# Changing a minibinder against YjjA

The target is the uncharacterized protein YjjA from Escherichia coli.

Target sequence: ASWKDALSSAASELGNQNSTTQEGGWSLASLTNLLSSGNQALSADNMNNAAGILQYCAKQKLASVTDAENIKNQVLEKLGLNSEEQKEDTNYLDGIQGLLKTKDGQQLNLDNIGTTPLAEKVKTKACDLVLKQGLNFIS

Starting binder sequence: SEAERERAVARFVRYVRRYRRLVRRFRRLRGLSPEDRRILQQFLANIHAMLIRYMRKILQGIPISPEDDEAIENALDDFEDLIDDQ

Structure prediction before any mutation:
């Protein structure tokens, strides 16, 4: 059928763009999967980490400070994580340092992406995603 | 159904053509730091892998979900947005 010819042609075109992915010391694959996954990028079980990331994003001005702090506070309230528990919650504290923990159990240190304008834009996209996930969680 | 598969193939062809255009734009970029080039290369590798998975589902007769399309469209949009400033 004609769709098989179209598929085969497109598959050939796709194969000509072979690229080598280096997975060893870089978790950028986790970042790109996160950004492409939209609303399903984070687990409800890791929303304490997401709250920490929102604090990181606000401090780094990678998201609206008001929005990030407001959503962070509402996430923490929904989780029942009071100020004393926050001081010892490893996932929350890691998030404050920029260590994002994904649904797949992978970790991405946002602070290690870099400081170039491109790297800052990527961090902003990650922060925006975490904001959306926080908003979905408290909705 | 065969009609749903034909529509999925049409979308796949459009995604591949858009991907190839973005690769060409990436290759013409100059002055990228090694860190920035690596970041952009990873985004392209991810899109490539997503397109391979999409094609595999078509070949296996597995229905393409709206989430499958959304993921590819988001990845293409994000990459284009990143290189538009370069």
């Amino acid at each position: 059928a004609s769709w098989k010819d179209a598929l085969s042609s497109a598959a050939s075109e796709l194969g000509n763009q072979n690229s080598t992915t280096q997975e060893g010391g870089w978790s950028l694959a986790s970042l790109t999967n996160l950004l492409s996954s939209g609303n399903q990028a984070l687990s409800a079980d890791n929303m304490n980490n997401a709250a920490g990331i929102l604090q990181y994003c606000a401090k780094q001005k990678l998201a609206s400070v008001t929005d990030a702090e407001n959503i962070k506070n509402q996430v923490l309230e929904k989780l029942g994580l009071n100020s004393e528990e926050q001081k010892e919650d490893t996932n929350y504290l890691d998030g404050i340092q920029g260590l994002l923990k994904t649904k797949d159990g992978q970790q991405l240190n946002l602070d290690n992406i870099g400081t170039t304008p491109l790297a800052e834009k990527v961090k902003t996209k990650a922060c925006d995603l975490v904001l959306k996930q926080g908003l979905n969680f408290i909705s | 159904s065969e009609a749903e598969r034909e529509r999925a193939v049409a979308r796949f062809v459009r995604y591949v053509r858009r991907y190839r255009r973005l690769v060409r734009r990436f290759r013409r970029l100059r002055g990228l730091s090694p860190e920035d080039r690596r970041i952009l290369q990873q985004f392209l590798a991810n899109i490539h892998a997503m397109l391979i998975r999409y094609m595999r589902k078509i070949l296996q007769g597995i229905p393409i979900s709206p989430e499958d399309d959304e993921a590819i469209e988001n990845a293409l949009d994000d990459f284009e947005d990143l290189i538009d400033d370069q």

All structures and outcomes here are computed predictions, and none has been tested by experiment.

## Mutant 1: N46A/D78V

Q: Binder N46, in helix 2, touches target T32, while D78, in helix 3, forms a salt bridge with target K125. What if both become nonpolar?

A: The pair is predicted to be tolerated, and the parent sequence stays. A46 still touches target T32, and V78 meets target L35, a hydrophobic contact that may offset the lost salt bridge.

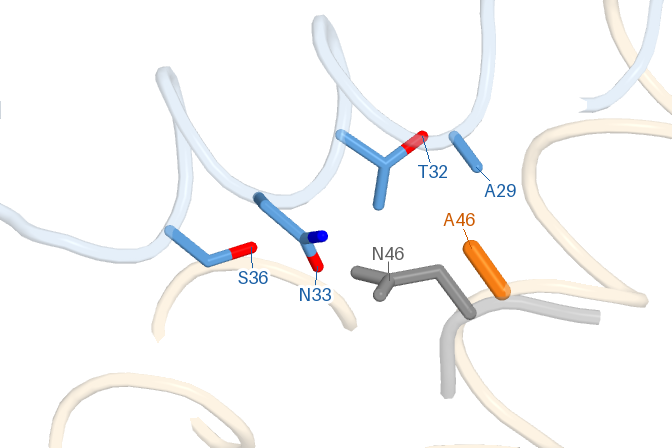
N46A near target T32 and S36, with the old side chain gray, the new one orange and target residues blue. The close-ups each come from a single predicted structure, whose polar contacts are dashed; the text goes by what most predictions agree on, which may be fewer bonds.

## Mutant 2: D36N/I39K/A71N

Q: In binder helix 2, D36 hydrogen-bonds to target T116, and I39 rests against target L28, L118 and A119. In helix 3, A71 grazes target S36. How do these changes fare?

A: They are predicted to be severely damaging and are dropped. The binder cannot be placed reliably, so its new contacts are unknown. A plausible cause is lysine's charge entering a hydrophobic patch.

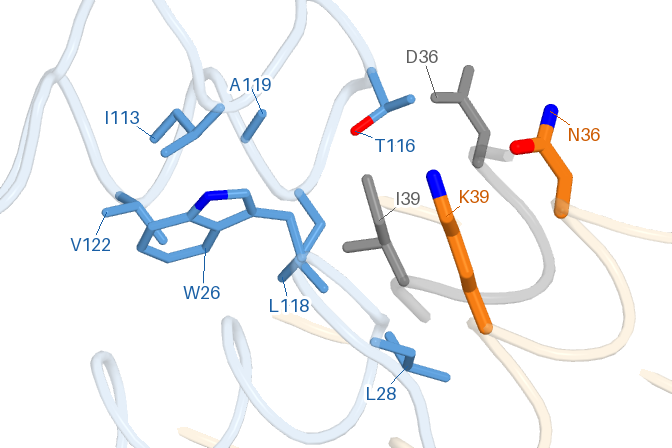
I39K and D36N with target L28, T116, L118 and A119.

## Mutant 3: R20H/F43I

Q: Binder R20, in helix 1, touches target E13, and F43, in helix 2, lies against target T32 and L35. What do histidine and isoleucine do here?

A: This mutant is predicted to bind much more weakly and is discarded. H20 hydrogen-bonds to target Q17 and the E13 backbone, while I43 touches only target L28. Isoleucine may be too short to replace the ring, though neither change is tried alone.

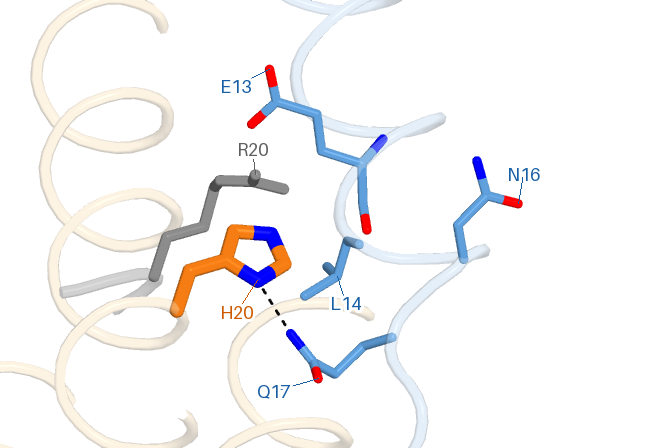
R20H beside target E13 and Q17.

## Mutant 4: V16F/R20H/L59V

Q: Binder V16 and R20, in helix 1, touch target A10 and E13 respectively, and L59, in helix 2, touches target L7. What if the first grows and the others shrink?

A: Predicted binding is about the same, so the parent sequence stands. F16 spans target A10, E13 and L14, perhaps compensating for the faint contacts of H20 and V59. Tolerance of R20H here points toward F43I as the problem in mutant 3.

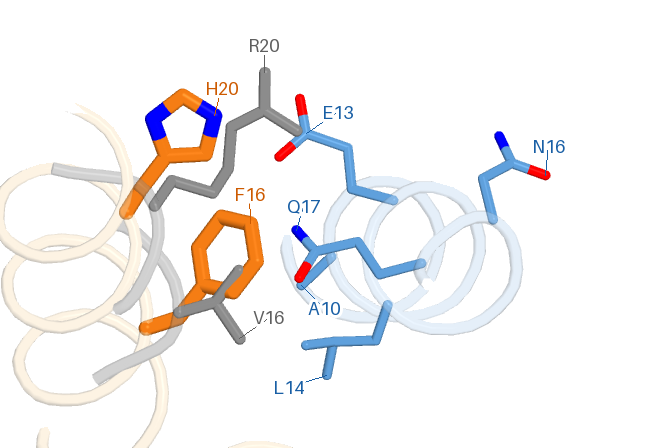
V16F and R20H near target A10, E13 and L14.

## Mutant 5: A71S/D78N

Q: In binder helix 3, A71 skims target S36, and D78 pairs with target K125. What comes of making both polar but uncharged?

A: The pair is predicted to be advantageous, and this mutant becomes the parent sequence. S71 makes only light contact, but N78 hydrogen-bonds to the target L35 backbone, and binder N46 and N74 gain hydrogen bonds to target S36. Unlike aspartate, asparagine can donate a hydrogen bond to a backbone carbonyl, which may help seat the helix.

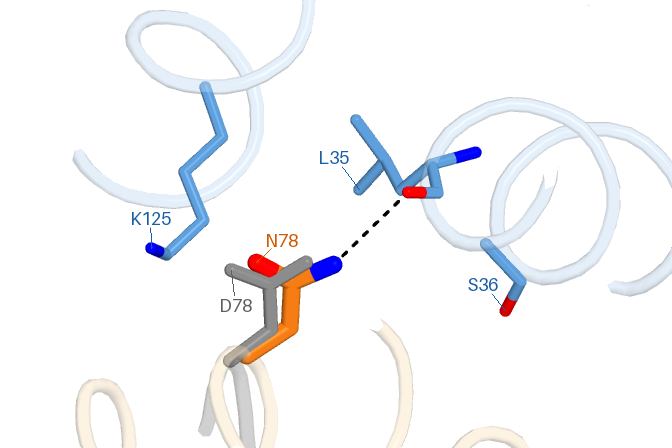
D78N with target L35, S36 and K125.

## Mutant 6: H48F/S71A/N78V

Q: Binder H48, in helix 2, touches target L14 and Q17, S71 brushes target S36 and S37, and N78 bonds to the target L35 backbone. What if all three turn hydrophobic?

A: Much weaker binding is predicted, and the changes are dropped. F48 touches target L14 and T21, while V78 touches target L35 without the hydrogen bond. Undoing mutant 5 probably explains part of the loss, and F48 may add to it.

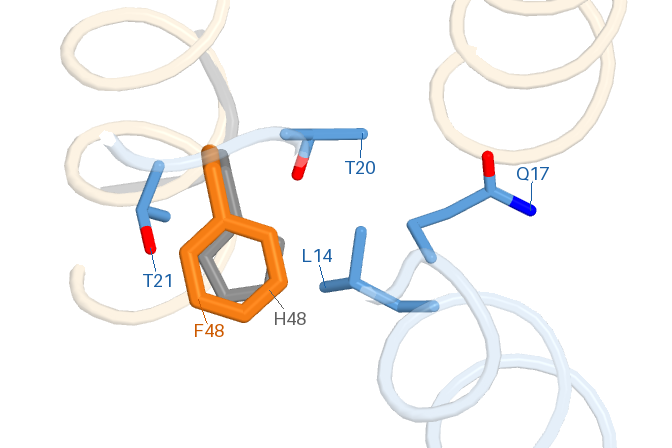
H48F near target L14, Q17 and T21.

## Mutant 7: L51V/E70Y

Q: Binder L51, in helix 2, leans on target L14, while E70, in helix 3, has no lasting contact. How do valine and tyrosine compare?

A: Both are predicted to be tolerated, without displacing the parent sequence. V51 still reaches target L14, and Y70 only grazes target S36 and N39. Valine apparently preserves enough hydrophobic contact.

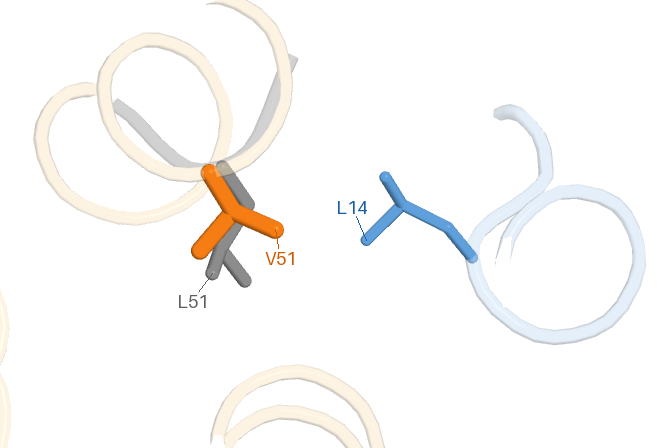
L51V beside target L14.

## Mutant 8: F26Y/H48R

Q: Binder F26, in helix 1, makes no consistent contact, and H48 touches target L14 and Q17. What do an added hydroxyl and a long basic side chain bring?

A: Little difference in binding is predicted, and the parent sequence remains. Y26 stays off the target, while R48 touches target L14 and hydrogen-bonds to the G15 backbone. Losses elsewhere, including binder I52's contact with target L14, may balance that gain.

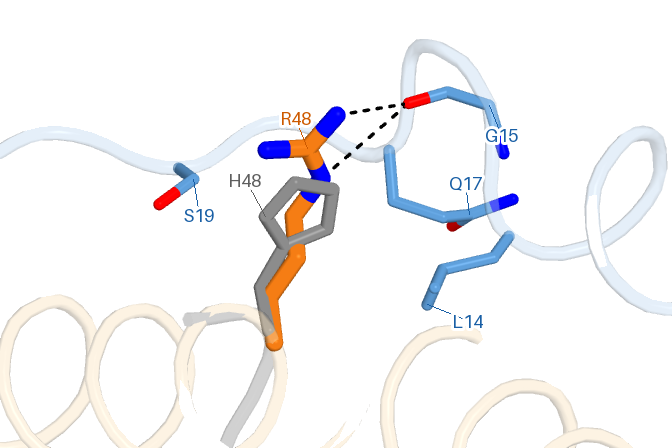
H48R with target L14, G15 and Q17.

## Mutant 9: Y19F/N46A/N74D

Q: Binder Y19, in helix 1, touches target L14. Binder N46 hydrogen-bonds to target S36, and N74, in helix 3, to that serine's backbone. What follows from changing their polar groups?

A: The combination is predicted to be very damaging and is discarded. F19 keeps target L14, A46 meets target L31, and D74 bonds to target S37. Losing both bonds to target S36 is a likely cause. N46A is tolerated in mutant 1, whose parent sequence has neither bond.

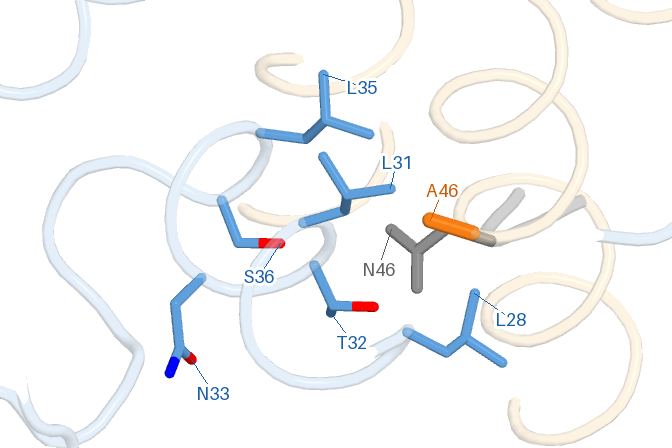
N46A near target L31, T32 and S36.

## Mutant 10: Q42A/H48R

Q: In binder helix 2, Q42 lies across target L28, A29 and T32, and H48 meets target L14 and Q17. What if one shortens and the other lengthens?

A: The result is predicted to be neutral, leaving the parent sequence in place. A42 retains target L28, and R48 bonds to the target Q17 backbone. Glutamine's other contacts seem dispensable.

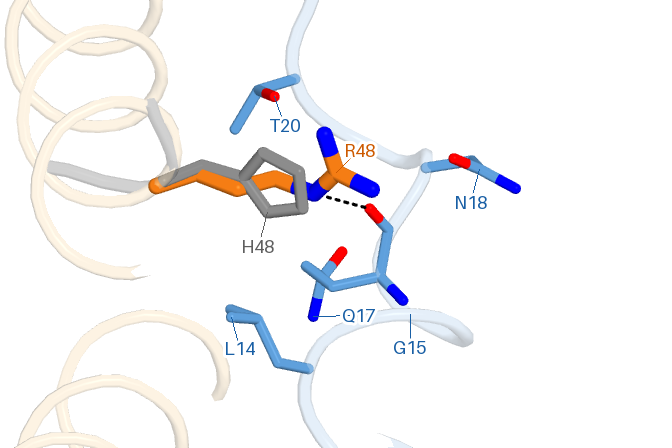
H48R beside target L14, G15 and Q17.

## Mutant 11: E4A/V9A/I64E

Q: Binder V9, in helix 1, sits among target W3, A6 and L7. Neither nearby E4 nor loop residue I64 holds a target contact. How does this mutant fare?

A: It is predicted to be tolerated but is not carried forward. A9 keeps only target W3. New contacts elsewhere, such as binder V13 with target A10, may make up the difference.

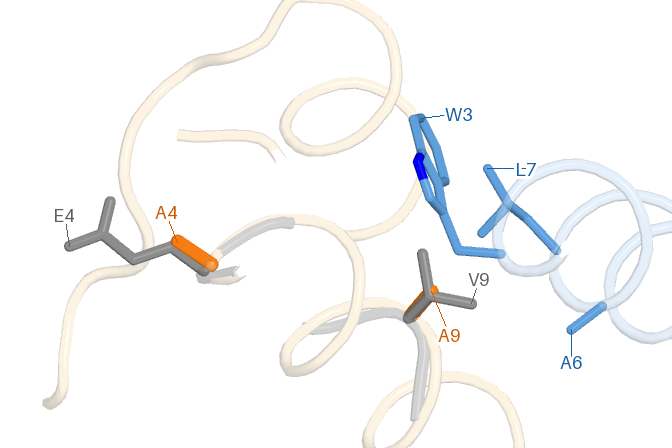
V9A and E4A with target W3, A6 and L7.

## Mutant 12: R5I/Q42Y

Q: Binder R5, in helix 1, rests on target W3, and Q42 on target L28, A29 and T32. What do a branched side chain and an aromatic one do?

A: The mutant is predicted to bind more weakly and is dropped. I5 keeps target W3, and Y42 reaches target T20 through Q22, adding backbone hydrogen bonds. However, binder I39 loses target L118, and D81 loses its packing against target K125. The ring may shift the binder away from more useful contacts.

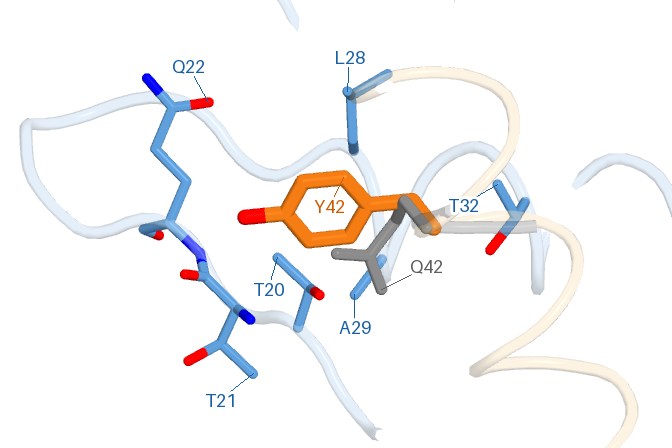
Q42Y near target T20, T21, Q22 and L28.

## Mutant 13: H48R/M55A/A75G

Q: In binder helix 2, H48 touches target L14 and Q17, and M55 touches target A11. In helix 3, A75 skims target S36. What happens when arginine accompanies two smaller residues?

A: Tighter binding is predicted, making this the parent sequence. R48 bonds to the target G15 backbone and touches target N16, while A55 and G75 make only faint contact. Binder F12 now reaches target A11, and I58 target W3. Since H48R brings no gain in mutants 8 and 10, the smaller residues may help the helices settle.

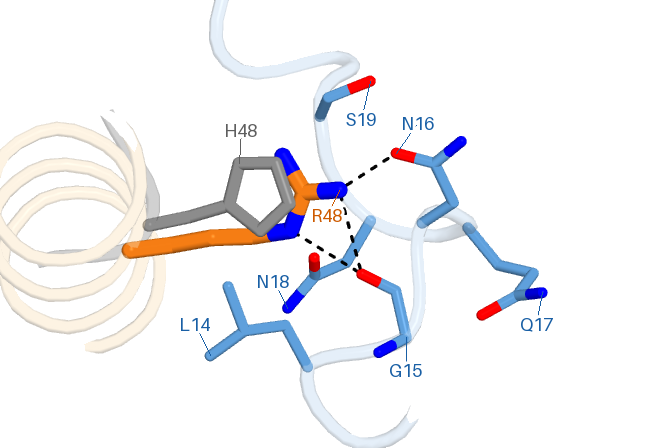
H48R with target L14, G15 and N16.

## Mutant 14: Q42A/I64P

Q: Binder Q42 touches target L28, A29 and T32, while I64 lies in a loop off the interface. What do alanine and proline do?

A: The pair is predicted to be tolerated, and the parent sequence is kept. A42 again holds target L28, and P64 stays clear of the target. A loop probably accommodates proline more easily than a helix would.

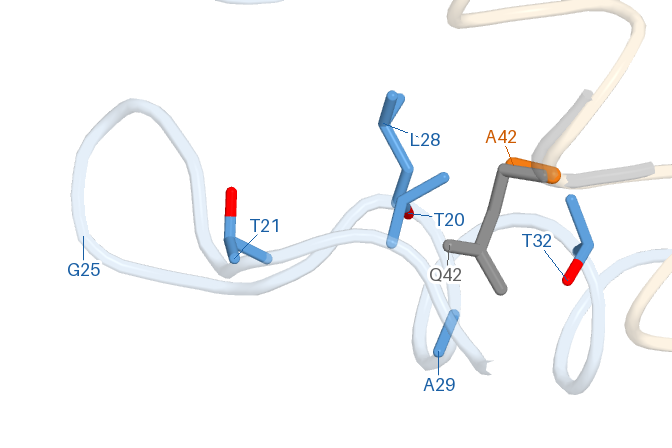
Q42A beside target L28, A29 and T32.

## Mutant 15: F26Y/F79L/E80Q

Q: Binder F26, in helix 1, and F79 and E80, in helix 3, have no regular target partners. What is the effect of changing them?

A: Predicted binding hardly moves, and the parent sequence stays. The new residues also remain off the target, which probably explains this. Binder N78 loses its bond to target L35 as other contacts form, so that bond is not always essential.

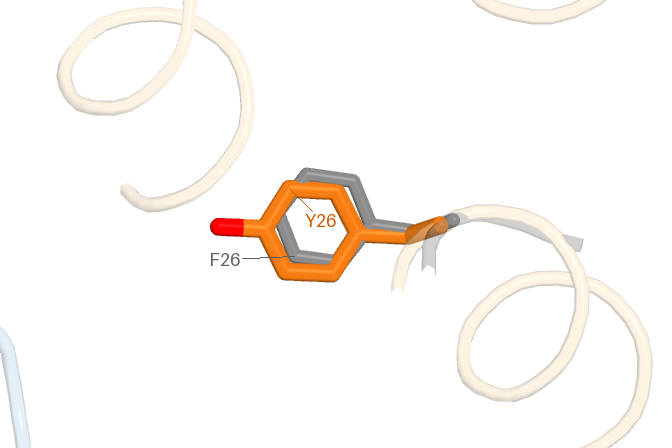
F26Y, with no target residue close enough to draw.

## Mutant 16: Q42A/I64P/F79L

Q: Binder Q42 contacts target L28, A29 and T32, whereas I64 and F79 lack stable contacts. How do these previously tried changes behave together?

A: They are predicted to be slightly advantageous and enter the parent sequence. A42 touches target L28, while P64 and L79 stay off the target. The contacts do not explain this small gain.

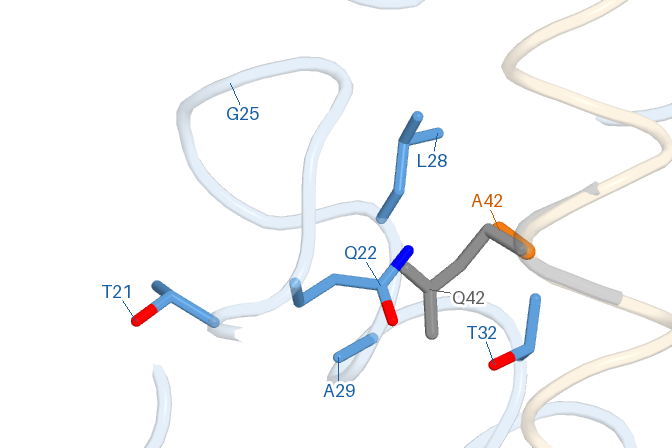
Q42A near target L28, A29 and T32.

## Mutant 17: R38D/I52L/N78Y

Q: In binder helix 2, R38 touches target G24, and I52 grazes target L14. Binder N78 bonds to the target L35 backbone. What do a charge reversal, an isomer and a ring produce?

A: The mutant is predicted to bind far more weakly and is discarded. L52 meets target L14, D38 sits near the like-charged target E23, and Y78 lies against target L35 and K125. Backbone bonds from binder positions 48, 74 and 78 disappear, so both repulsion and lost hydrogen bonds may contribute.

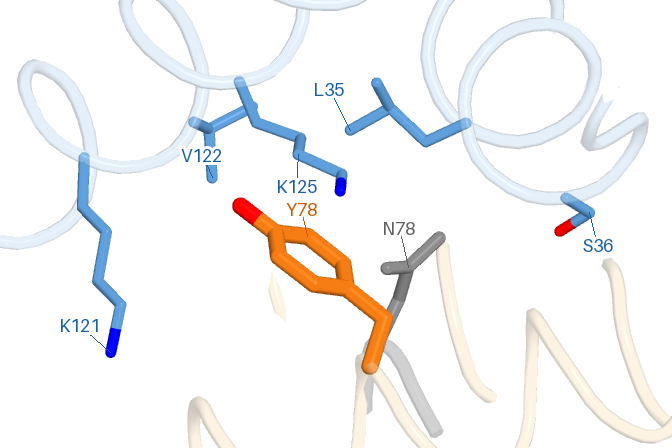
N78Y with target L35, S36 and K125.

## Mutant 18: N74S/N78W

Q: Binder N74 and N78 hydrogen-bond to the target backbone at S36 and L35 respectively. What if the first shrinks and the second grows?

A: These changes are predicted to be highly damaging and are dropped. S74 only brushes target L35, while W78 contacts target L35, K125 and L129. Both backbone bonds vanish, and binder F43 loses target T32 and V122. Added bulk seems a poor substitute for the asparagines' polar fit.

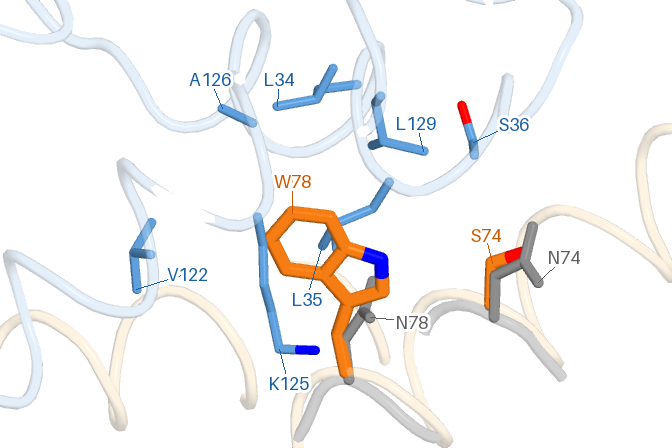
N78W and N74S near target L35, S36, K125 and L129.

## Mutant 19: N46D/E67T/D81Q

Q: Binder N46 touches target T32 and bonds to target S36. In helix 3, E67 touches target Q40, and D81 forms salt bridges with target K121 and K125. What does redistributing negative charge do?

A: Weaker binding is predicted, so the parent sequence stands. D46 and T67 keep their partners, but Q81 makes only a hydrogen bond to target K125, and binder N78 loses its bond to target L35. The missing salt bridges are a likely cause, though D81Q is not tried alone.

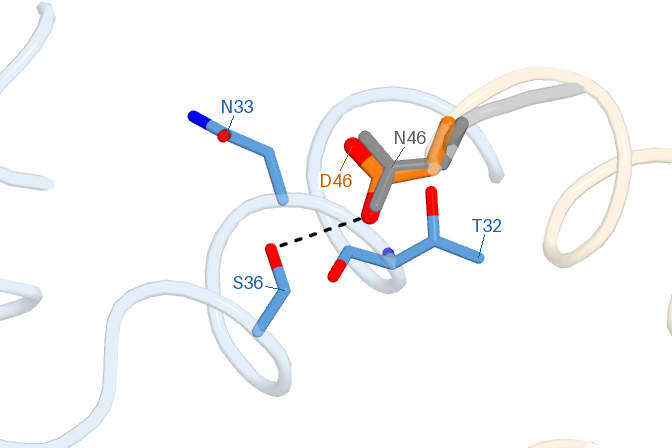
N46D beside target T32, N33 and S36.

## The final design: Q42A/H48R/M55A/I64P/A71S/A75G/D78N/F79L

Mutant 16 is the best design overall. It is predicted to bind much more tightly than the start, with a confidently modelled interface.

Final binder sequence: SEAERERAVARFVRYVRRYRRLVRRFRRLRGLSPEDRRILQAFLANIRAMLIRYARKILQGIPPSPEDDESIENGLDNLEDLIDDQ

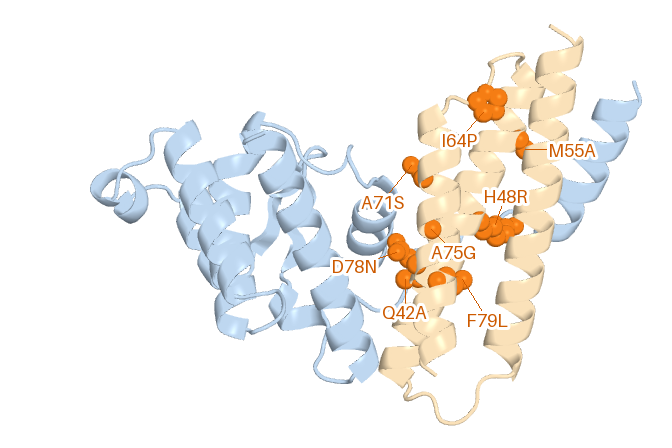
The final complex, with the target pale blue, the binder pale orange and side chains that differ from the start as orange spheres.

## What this target wants from a binder

The predictions favor hydrophobic side chains against two target surfaces. Binder V9, F12, V16, Y19, L51, I58 and L59 cover the target helix from W3 to L14, where several size changes are tolerated. Binder I39, L40, F43 and L82 meet the patch around target L35, L118 and V122, which appears more demanding and seems to prefer a nonpolar residue at binder position 39 and a large ring at 43.

Around these surfaces, the predictions favor specific polar partners: asparagines at binder positions 46, 74 and 78 for target S36 and the L35 backbone, and aspartates at 81 and 85 for the target's K121 and K125 patch. Binder D36 bonds to target T116, arginine at 48 suits the target backbone near G15, and alanine suffices at 42.

Because the changes come in groups, individual blame remains an inference. The predictions argue against lysine at binder position 39, isoleucine at 43, tyrosine at 42, phenylalanine at 48, large rings at 78, an acid near target E23, and removing the charge at 81. Extra contact area does not appear to pay when it displaces the hydrophobic and polar contacts already in place.